How does an antibody grip a helical surface where greasy side chains lie among charged and polar ones? Covering hydrocarbon is generally favorable, but covering a polar group strips away its water, and something must replace those hydrogen bonds. The target posing this problem is an anti-sigma factor antagonist from Leptospira.

Target sequence: MKIIVNESDLTYEGLSDFHRKITELIDKTEIDLLLDFHKISMTLDSSTIGELMKFHSLMKAKHLTLRLINVNKLTRTVFRLNKLDSILAFEDSIPS

Starting antibody Fv: VH: QVQLVQSGPEVKKPGASVKVSCKASGYTFTDYSISWVRQAPGQGLEWLGWIDASDGNTNYAQKFQGRVTMTTDTSTSTASMELRSLRSDDTAVYYCARSFLLLNPSLGFFFLEPFDPWGQGTLVTVSS VL: DIQMTQSPVSLSASVGDRVTITCRASQSIFSDLNWYQQKPGRAPKLLIYYASALQTGGPSRFSGRGSETEFSLTISSLQPEDFATYYCQQVSSRSITFGQGTKLEIK

The two are predicted to dock like this:
Amino acid sequence: MKIIVNESDLTYEGLSDFHRKITELIDKTEIDLLLDFHKISMTLDSSTIGELMKFHSLMKAKHLTLRLINVNKLTRTVFRLNKLDSILAFEDSIPS
Amino acid sequence: QVQLVQSGPEVKKPGASVKVSCKASGYTFTDYSISWVRQAPGQGLEWLGWIDASDGNTNYAQKFQGRVTMTTDTSTSTASMELRSLRSDDTAVYYCARSFLLLNPSLGFFFLEPFDPWGQGTLVTVSS
Amino acid sequence: DIQMTQSPVSLSASVGDRVTITCRASQSIFSDLNWYQQKPGRAPKLLIYYASALQTGGPSRFSGRGSETEFSLTISSLQPEDFATYYCQQVSSRSITFGQGTKLEIK
């Protein structure tokens, strides 16, 4: 299941709605969830990283994987420096 | 199966110290933290602090700062909590609980999973 | 520290009733709230985490909602095994705090 992340989802105002939307999908899914960051050009802030960790924990509890695709280089560098890349699953986009 | 098994009940006099142990099994001990929580008779839950088993870093609740020491022994997968200068209002059941902790001071980032599982509890009675 | 205030402190109800317990935080904790169930003489057990996610294998009659400062736990149709004390917990700050508990008793 693939979800395109919009910058409006990651604002202070949008983050609670994004949490609810994704956690409801995680509750229902029987397959891995892909979050597609192709629209996100900025580095993710700590609140957004916290939400990704919550989604990861929920997927792990179901023996499924949260997969992050099209994450920009800046964000991947921040994740690597904070050892988040050993916890969260980064993948390249699939051509289609 | 993930399990936390605690040491047996303790009876102490005021002014003494107590050490409660918590042996973990069924998971990679050094990937998680251990929190300690107590519950006085008929009362609610009170958090004492956590210890990160990966590096031994601790964070104590302000109320217990200076009286509590938390340690781990990675060779036995055991966490321990020592409470010093006991008084009668320290009488409680003391629980250990596992949680995943990710802390990055440079980012101001803190993430803690819920406590799961909990140990069975250790009654500590402090009486004159 | 972030103060967590539960209400009611205690509550009597009958099997089959719908019950709602609330938890208020003294400042925004986003969705960093968990619910635990504790039966007498037993350790607390994780029930709901991150405000609304039911623990794997938990009964579907339990639901959580809320964000920021106002949260609730609802039991849609009370069963005999649901009589327990319920605690909310915030994990938004490094200084972890629990609500004072809500004791749910048989009427």

Every structure and binding effect described here is computed, and none has been measured. Antibody residues always carry VH or VL, while unprefixed residues belong to the target, and numbering is sequential along each chain. The starting design is the current lead until a trial improves on it.

What happens with VH L107Y and VL S31T, where the leucine rests against N82 and the serine against H19? Predicted binding is about the same, so neither change is kept. The tyrosine reaches L81 as well as N82, and the threonine hydrogen-bonds to H19 and K54. VL E68 loses its hydrogen bond to S16, so gains and losses may cancel.

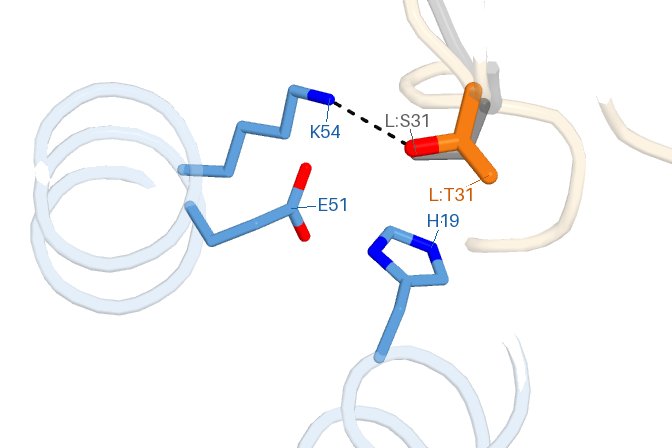
VL S31T is shown near H19, E51 and K54, with the old side chain gray, the new one orange and target residues blue. Here and below, any dashes link polar atoms that lie close in one sampled model; the text follows the consensus of the predictions, so the two can differ.

How about VH F100Y, VH F109L and VL S52D? VH F100 lies against I87, VH F109 covers S46, I49 and G50, and VL S52 grazes H19 and T23. Predicted binding is stronger, and all three enter the current lead. The tyrosine only brushes M53 and I87, the leucine sits on I49, and the aspartate hydrogen-bonds to H19 and T23. Those bonds may help, as may a smaller side chain beside the helix, but the trial cannot divide the credit.

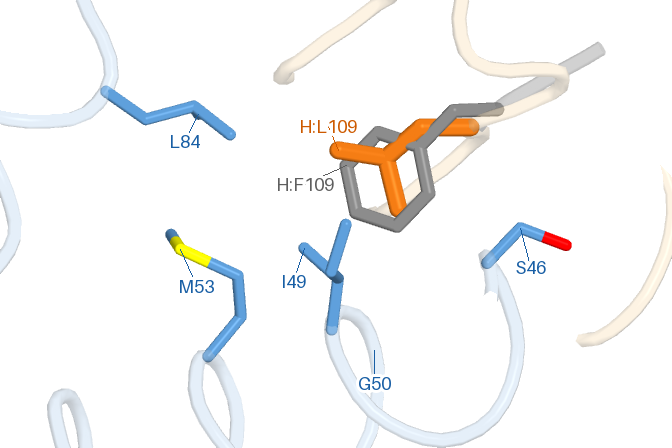
VH F109L is shown with S46, I49, G50, M53 and L84.

What follows from VH L109I and VH F111E, in the CDR-H3 loop, where the leucine touches I49 and the phenylalanine lies across M53 and K54? The pair is predicted to diminish binding sharply and is dropped. No reliable bound structure emerges. Putting a charge against methionine could be costly, though isoleucine's different branching may also matter.

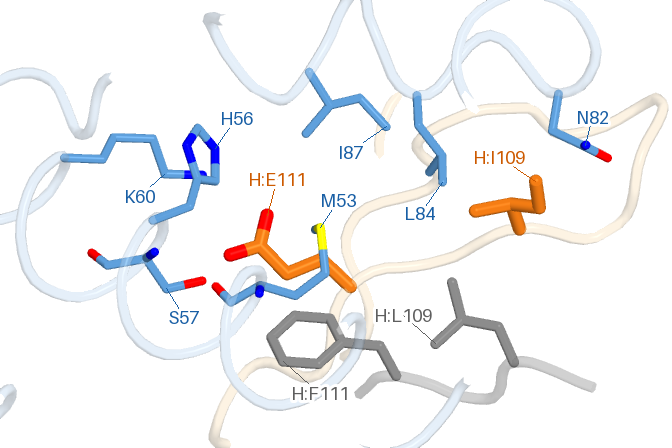
VH F111E and VH L109I are laid onto the earlier pose near M53, S57, L84 and I87.

In CDR-L1, VL F30 contacts Y12 and VL S31 contacts H19, so what do VL F30R and VL S31T do? They are predicted to boost binding, and both are carried forward. The arginine merely skims S47, while the threonine stays against H19 and hydrogen-bonds to H19, E51 and K54. That polar network is a plausible reason, but the same threonine brought no net gain in the first trial, so its companions may matter.

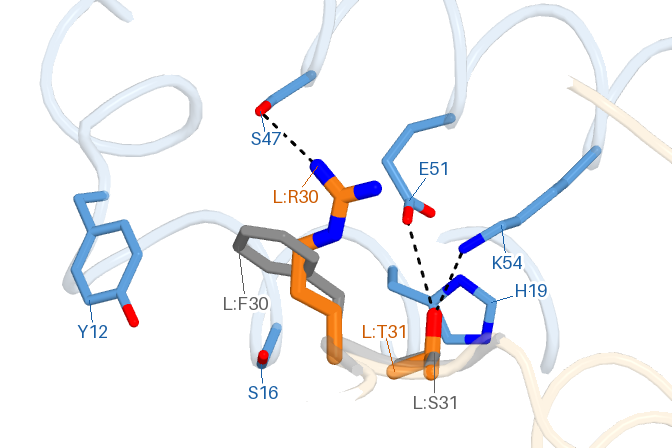
VL S31T and VL F30R are shown among Y12, H19, S47, E51 and K54.

What if VH F111E, replacing the ring on M53 and K54, comes with VL T56F, at a position just within reach of A61 and K62? Predicted binding is far weaker, and the current lead stands. The complex cannot be placed with confidence. Glutamate might seem a natural partner for K54, but its second appearance in a steep loss suggests that this spot needs a ring's broad surface.

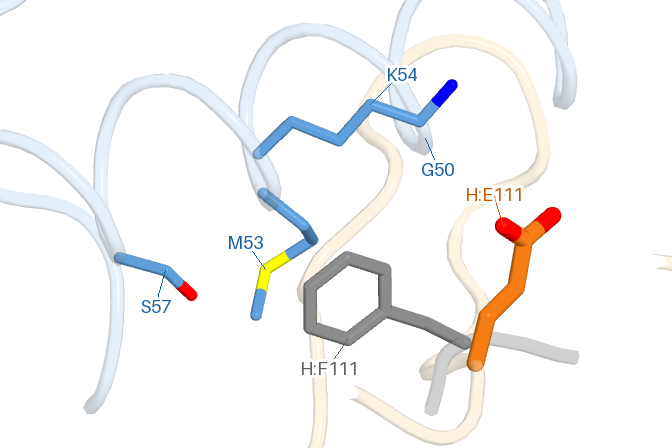
VH F111E is laid onto the earlier pose beside G50, M53, K54 and S57.

How does the interface respond to VH L102Q, VH L107Y and VL R30P? The first leucine meets M53 and I87, the second meets N82 and L84, and the arginine skims S47. The set is predicted to diminish binding greatly and is discarded. There is no dependable structure to inspect. Since VH L107Y was tolerated earlier, suspicion leans toward a polar amide on a greasy patch, or a proline constraining CDR-L1.

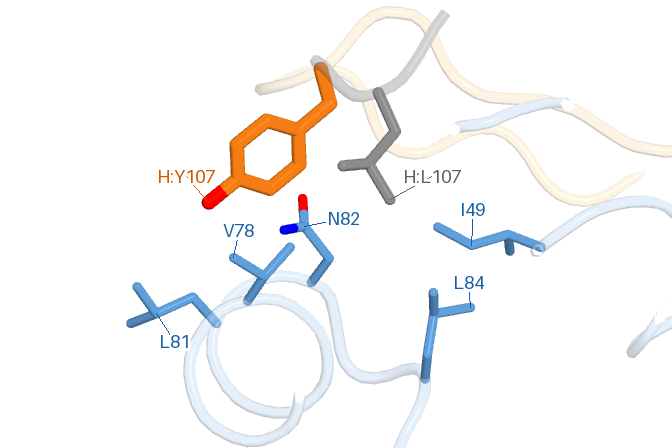
VH L107Y is laid onto the earlier pose near V78, L81, N82 and L84.

What comes of VH Y100I, VL D32R and VL Y50R? VH Y100 brushes M53 and I87, and VL D32 forms a salt bridge with K54. VL Y50 lies against K54 and L58, with a backbone hydrogen bond to H19. Predicted binding is much weaker, and none is retained. The binding arrangement becomes uncertain, but repulsion is a likely cause, since arginines now replace both the acid and the ring beside a positive lysine.

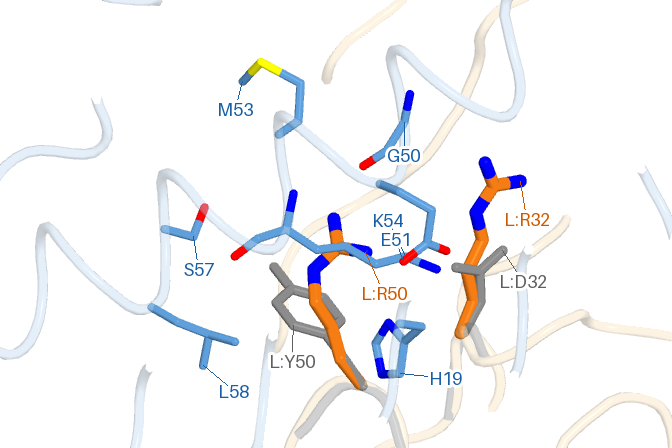
VL Y50R and VL D32R are laid onto the earlier pose around H19, E51, K54 and L58.

What is the effect of VH Y100G and VH F111V, given the tyrosine's light touch on M53 and I87 and the phenylalanine's seat on M53 and K54? A large fall in predicted binding rules them out. Again no trustworthy complex results. Valine is hydrophobic but perhaps too short to span its partners, and glycine may loosen the loop.

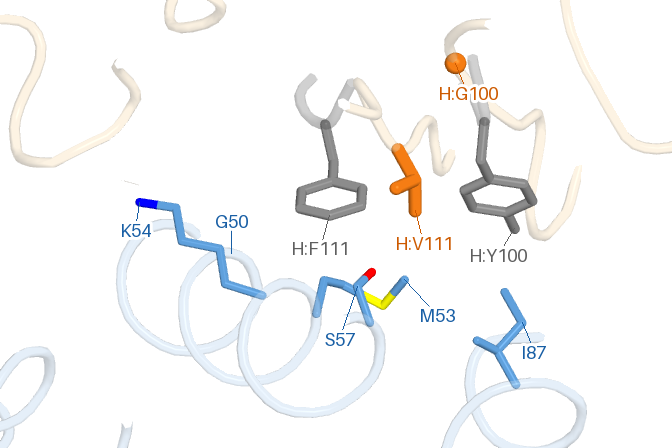
VH F111V and VH Y100G are laid onto the earlier pose near M53, K54 and I87.

Where do VH L102D and VH G108N lead, when the leucine covers M53 and I87 and the glycine only nears S46? Predicted binding is weaker, so the current lead stays. The aspartate keeps M53 but loses I87, the asparagine still hardly meets S46, and VH S106 gains a hydrogen bond to N82. Trading hydrophobic contact for a partly buried charge probably outweighs that bond.

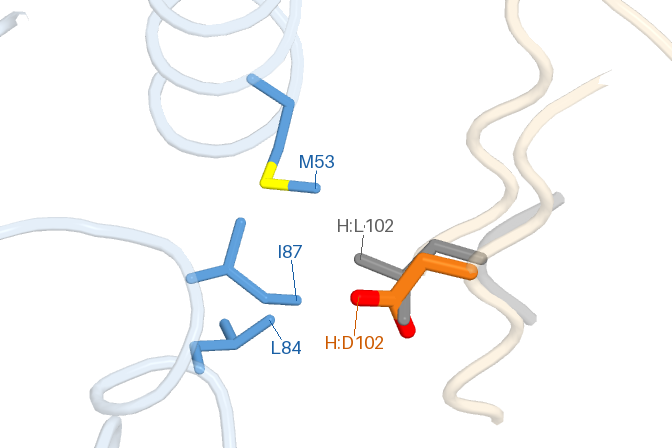
VH L102D is shown with M53, L84 and I87.

Now that VH Y100 brushes M53 and I87 and VH L109 sits on I49, what happens if VH Y100F and VH L109F restore the original residues? The reversal is predicted to diminish binding steeply and is not adopted. The rings contact I87, I49 and G50, while VL E68 loses its bond to S16. These contacts hardly explain so large a drop, but it suggests that at least one of the earlier VH changes matters.

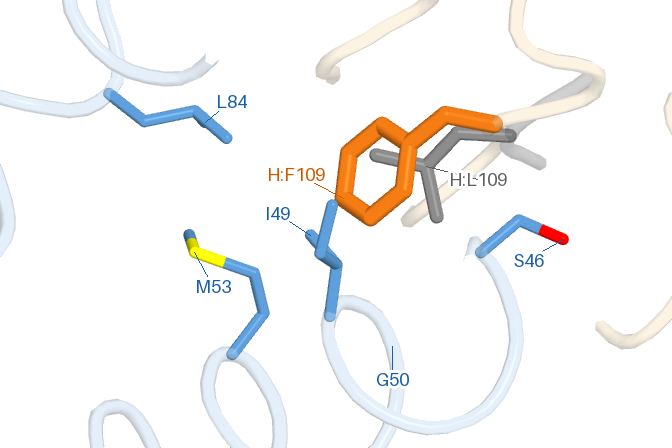
VH L109F is shown with S46, I49, G50, M53 and L84.

What about VH F111H with VL T31I, replacing the ring on M53 and K54 and the threonine bonded to H19, E51 and K54? Predicted binding is far weaker, and both are set aside. No convincing structure forms. Isoleucine lacks the hydroxyl those bonds need, and histidine is smaller and more polar than phenylalanine, so either could be responsible.

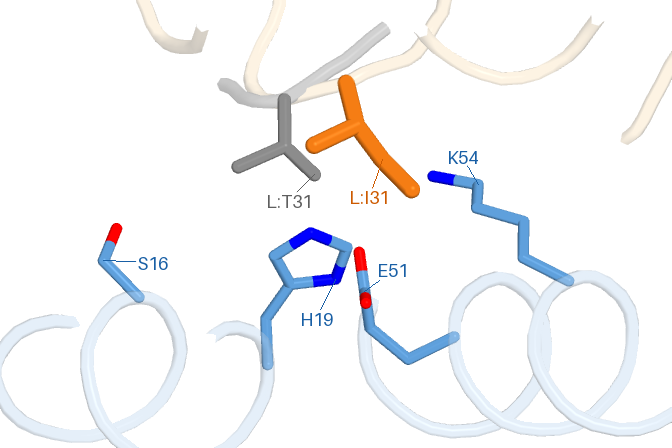
VL T31I is shown with S16, H19, E51 and K54.

How do VH G108N, VH F111S and VL T56W fare? The glycine nears S46, the phenylalanine spans M53 and K54, and the threonine grazes A61 and K62. Together they are predicted to diminish binding severely, leaving the current lead in place. Without a reliable complex the cause is uncertain, but serine would leave much of the ring's space empty.

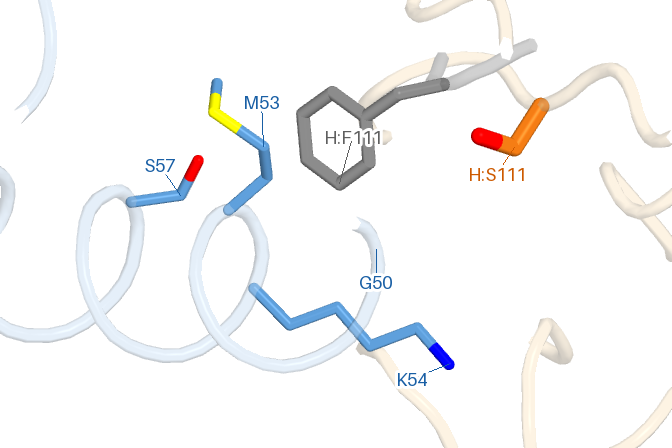
VH F111S is laid onto the earlier pose beside G50, M53, K54 and S57.

VH N104 rests on N82 and hydrogen-bonds to it, so what does VH N104I do alone? Predicted binding is stronger, and the change joins the current lead. Isoleucine contacts both N82 and L84, while VH S106 takes over hydrogen bonding to N82. The gain belongs to this change, probably because it adds hydrophobic contact without stranding the target's amide.

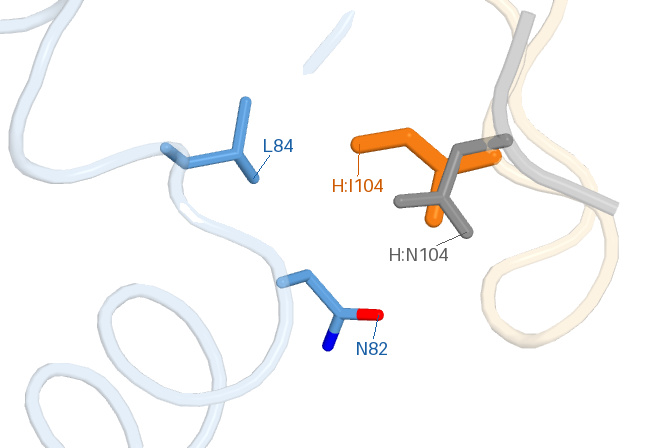
VH N104I is shown with N82 and L84.

What results from VH F111Y and VL D52L, where the ring spans M53 and K54 and the aspartate hydrogen-bonds to H19 and T23? The pair is predicted to boost binding and is kept. Tyrosine preserves the ring's contacts and adds a hydrogen bond to the M53 backbone, while leucine settles against H19, R20 and T23. VH G108 gains a backbone hydrogen bond to S46, although the salt bridge from VH E113 to K60 and the bond from VL T31 to E51 disappear. Either change, or both, may improve the fit enough to compensate.

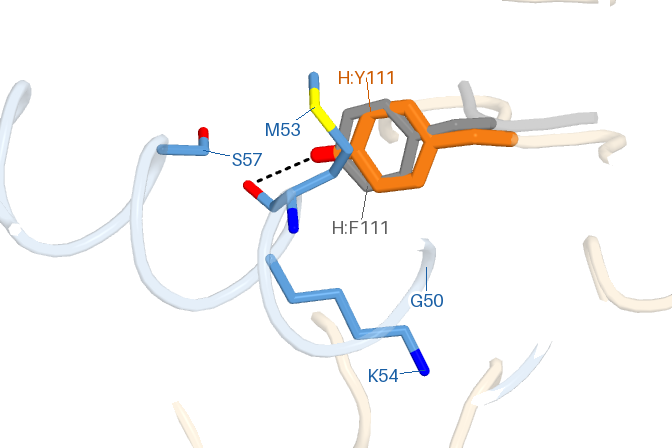
VH F111Y is shown with G50, M53, K54 and S57.

What do VH S106T, VH G108R and VL Y50G bring? The serine hydrogen-bonds to N82, the glycine and tyrosine make backbone hydrogen bonds to S46 and H19 respectively, and the tyrosine also leans on K54. Predicted binding is much weaker, and none is carried forward. Those hydrogen bonds all survive, but the ring against K54 is gone and VL D32 lies close to the similarly charged E51. Lost packing and repulsion may both contribute.

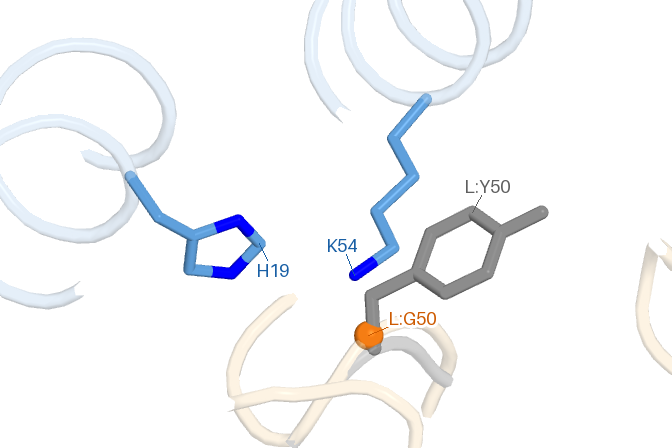
VL Y50G is shown with H19 and K54.

The current lead is thus the best design overall, with a confidently modelled interface and far stronger predicted binding than the start. It carries VH F100Y, VH N104I, VH F109L, VH F111Y, VL F30R, VL S31T and VL S52L.

Final antibody Fv: VH: QVQLVQSGPEVKKPGASVKVSCKASGYTFTDYSISWVRQAPGQGLEWLGWIDASDGNTNYAQKFQGRVTMTTDTSTSTASMELRSLRSDDTAVYYCARSYLLLIPSLGLFYLEPFDPWGQGTLVTVSS VL: DIQMTQSPVSLSASVGDRVTITCRASQSIRTDLNWYQQKPGRAPKLLIYYALALQTGGPSRFSGRGSETEFSLTISSLQPEDFATYYCQQVSSRSITFGQGTKLEIK

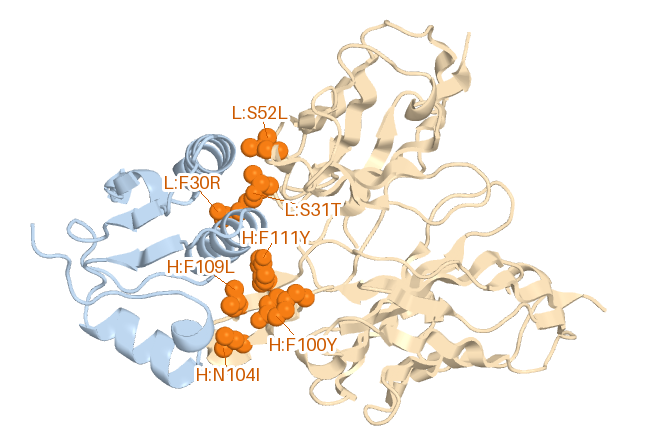
The final complex is shown with the target pale blue, the antibody pale orange and side chains that differ from the start as orange spheres.

Against this target, the predictions favor aliphatic side chains at VH 102, VH 104, VH 107 and VH 109, covering M53, I87, L84, V78 and I49, with VH S106 as a polar partner for N82. They favor a large ring at VH 111, across M53 and K54, with tyrosine there and at VH 100 in the best design. Around H19 and K54, they favor a hydroxyl at VL 31, an acid at VL 32 and a ring at VL 50, while VL 52 accepts either aspartate or leucine.

The predictions argue against small or charged residues or histidine at VH 111, polar ones at VH 102, positive charges beside K54, and restoring phenylalanine at both VH 100 and VH 109. Because those changes all came in combinations, these cautions remain inferences.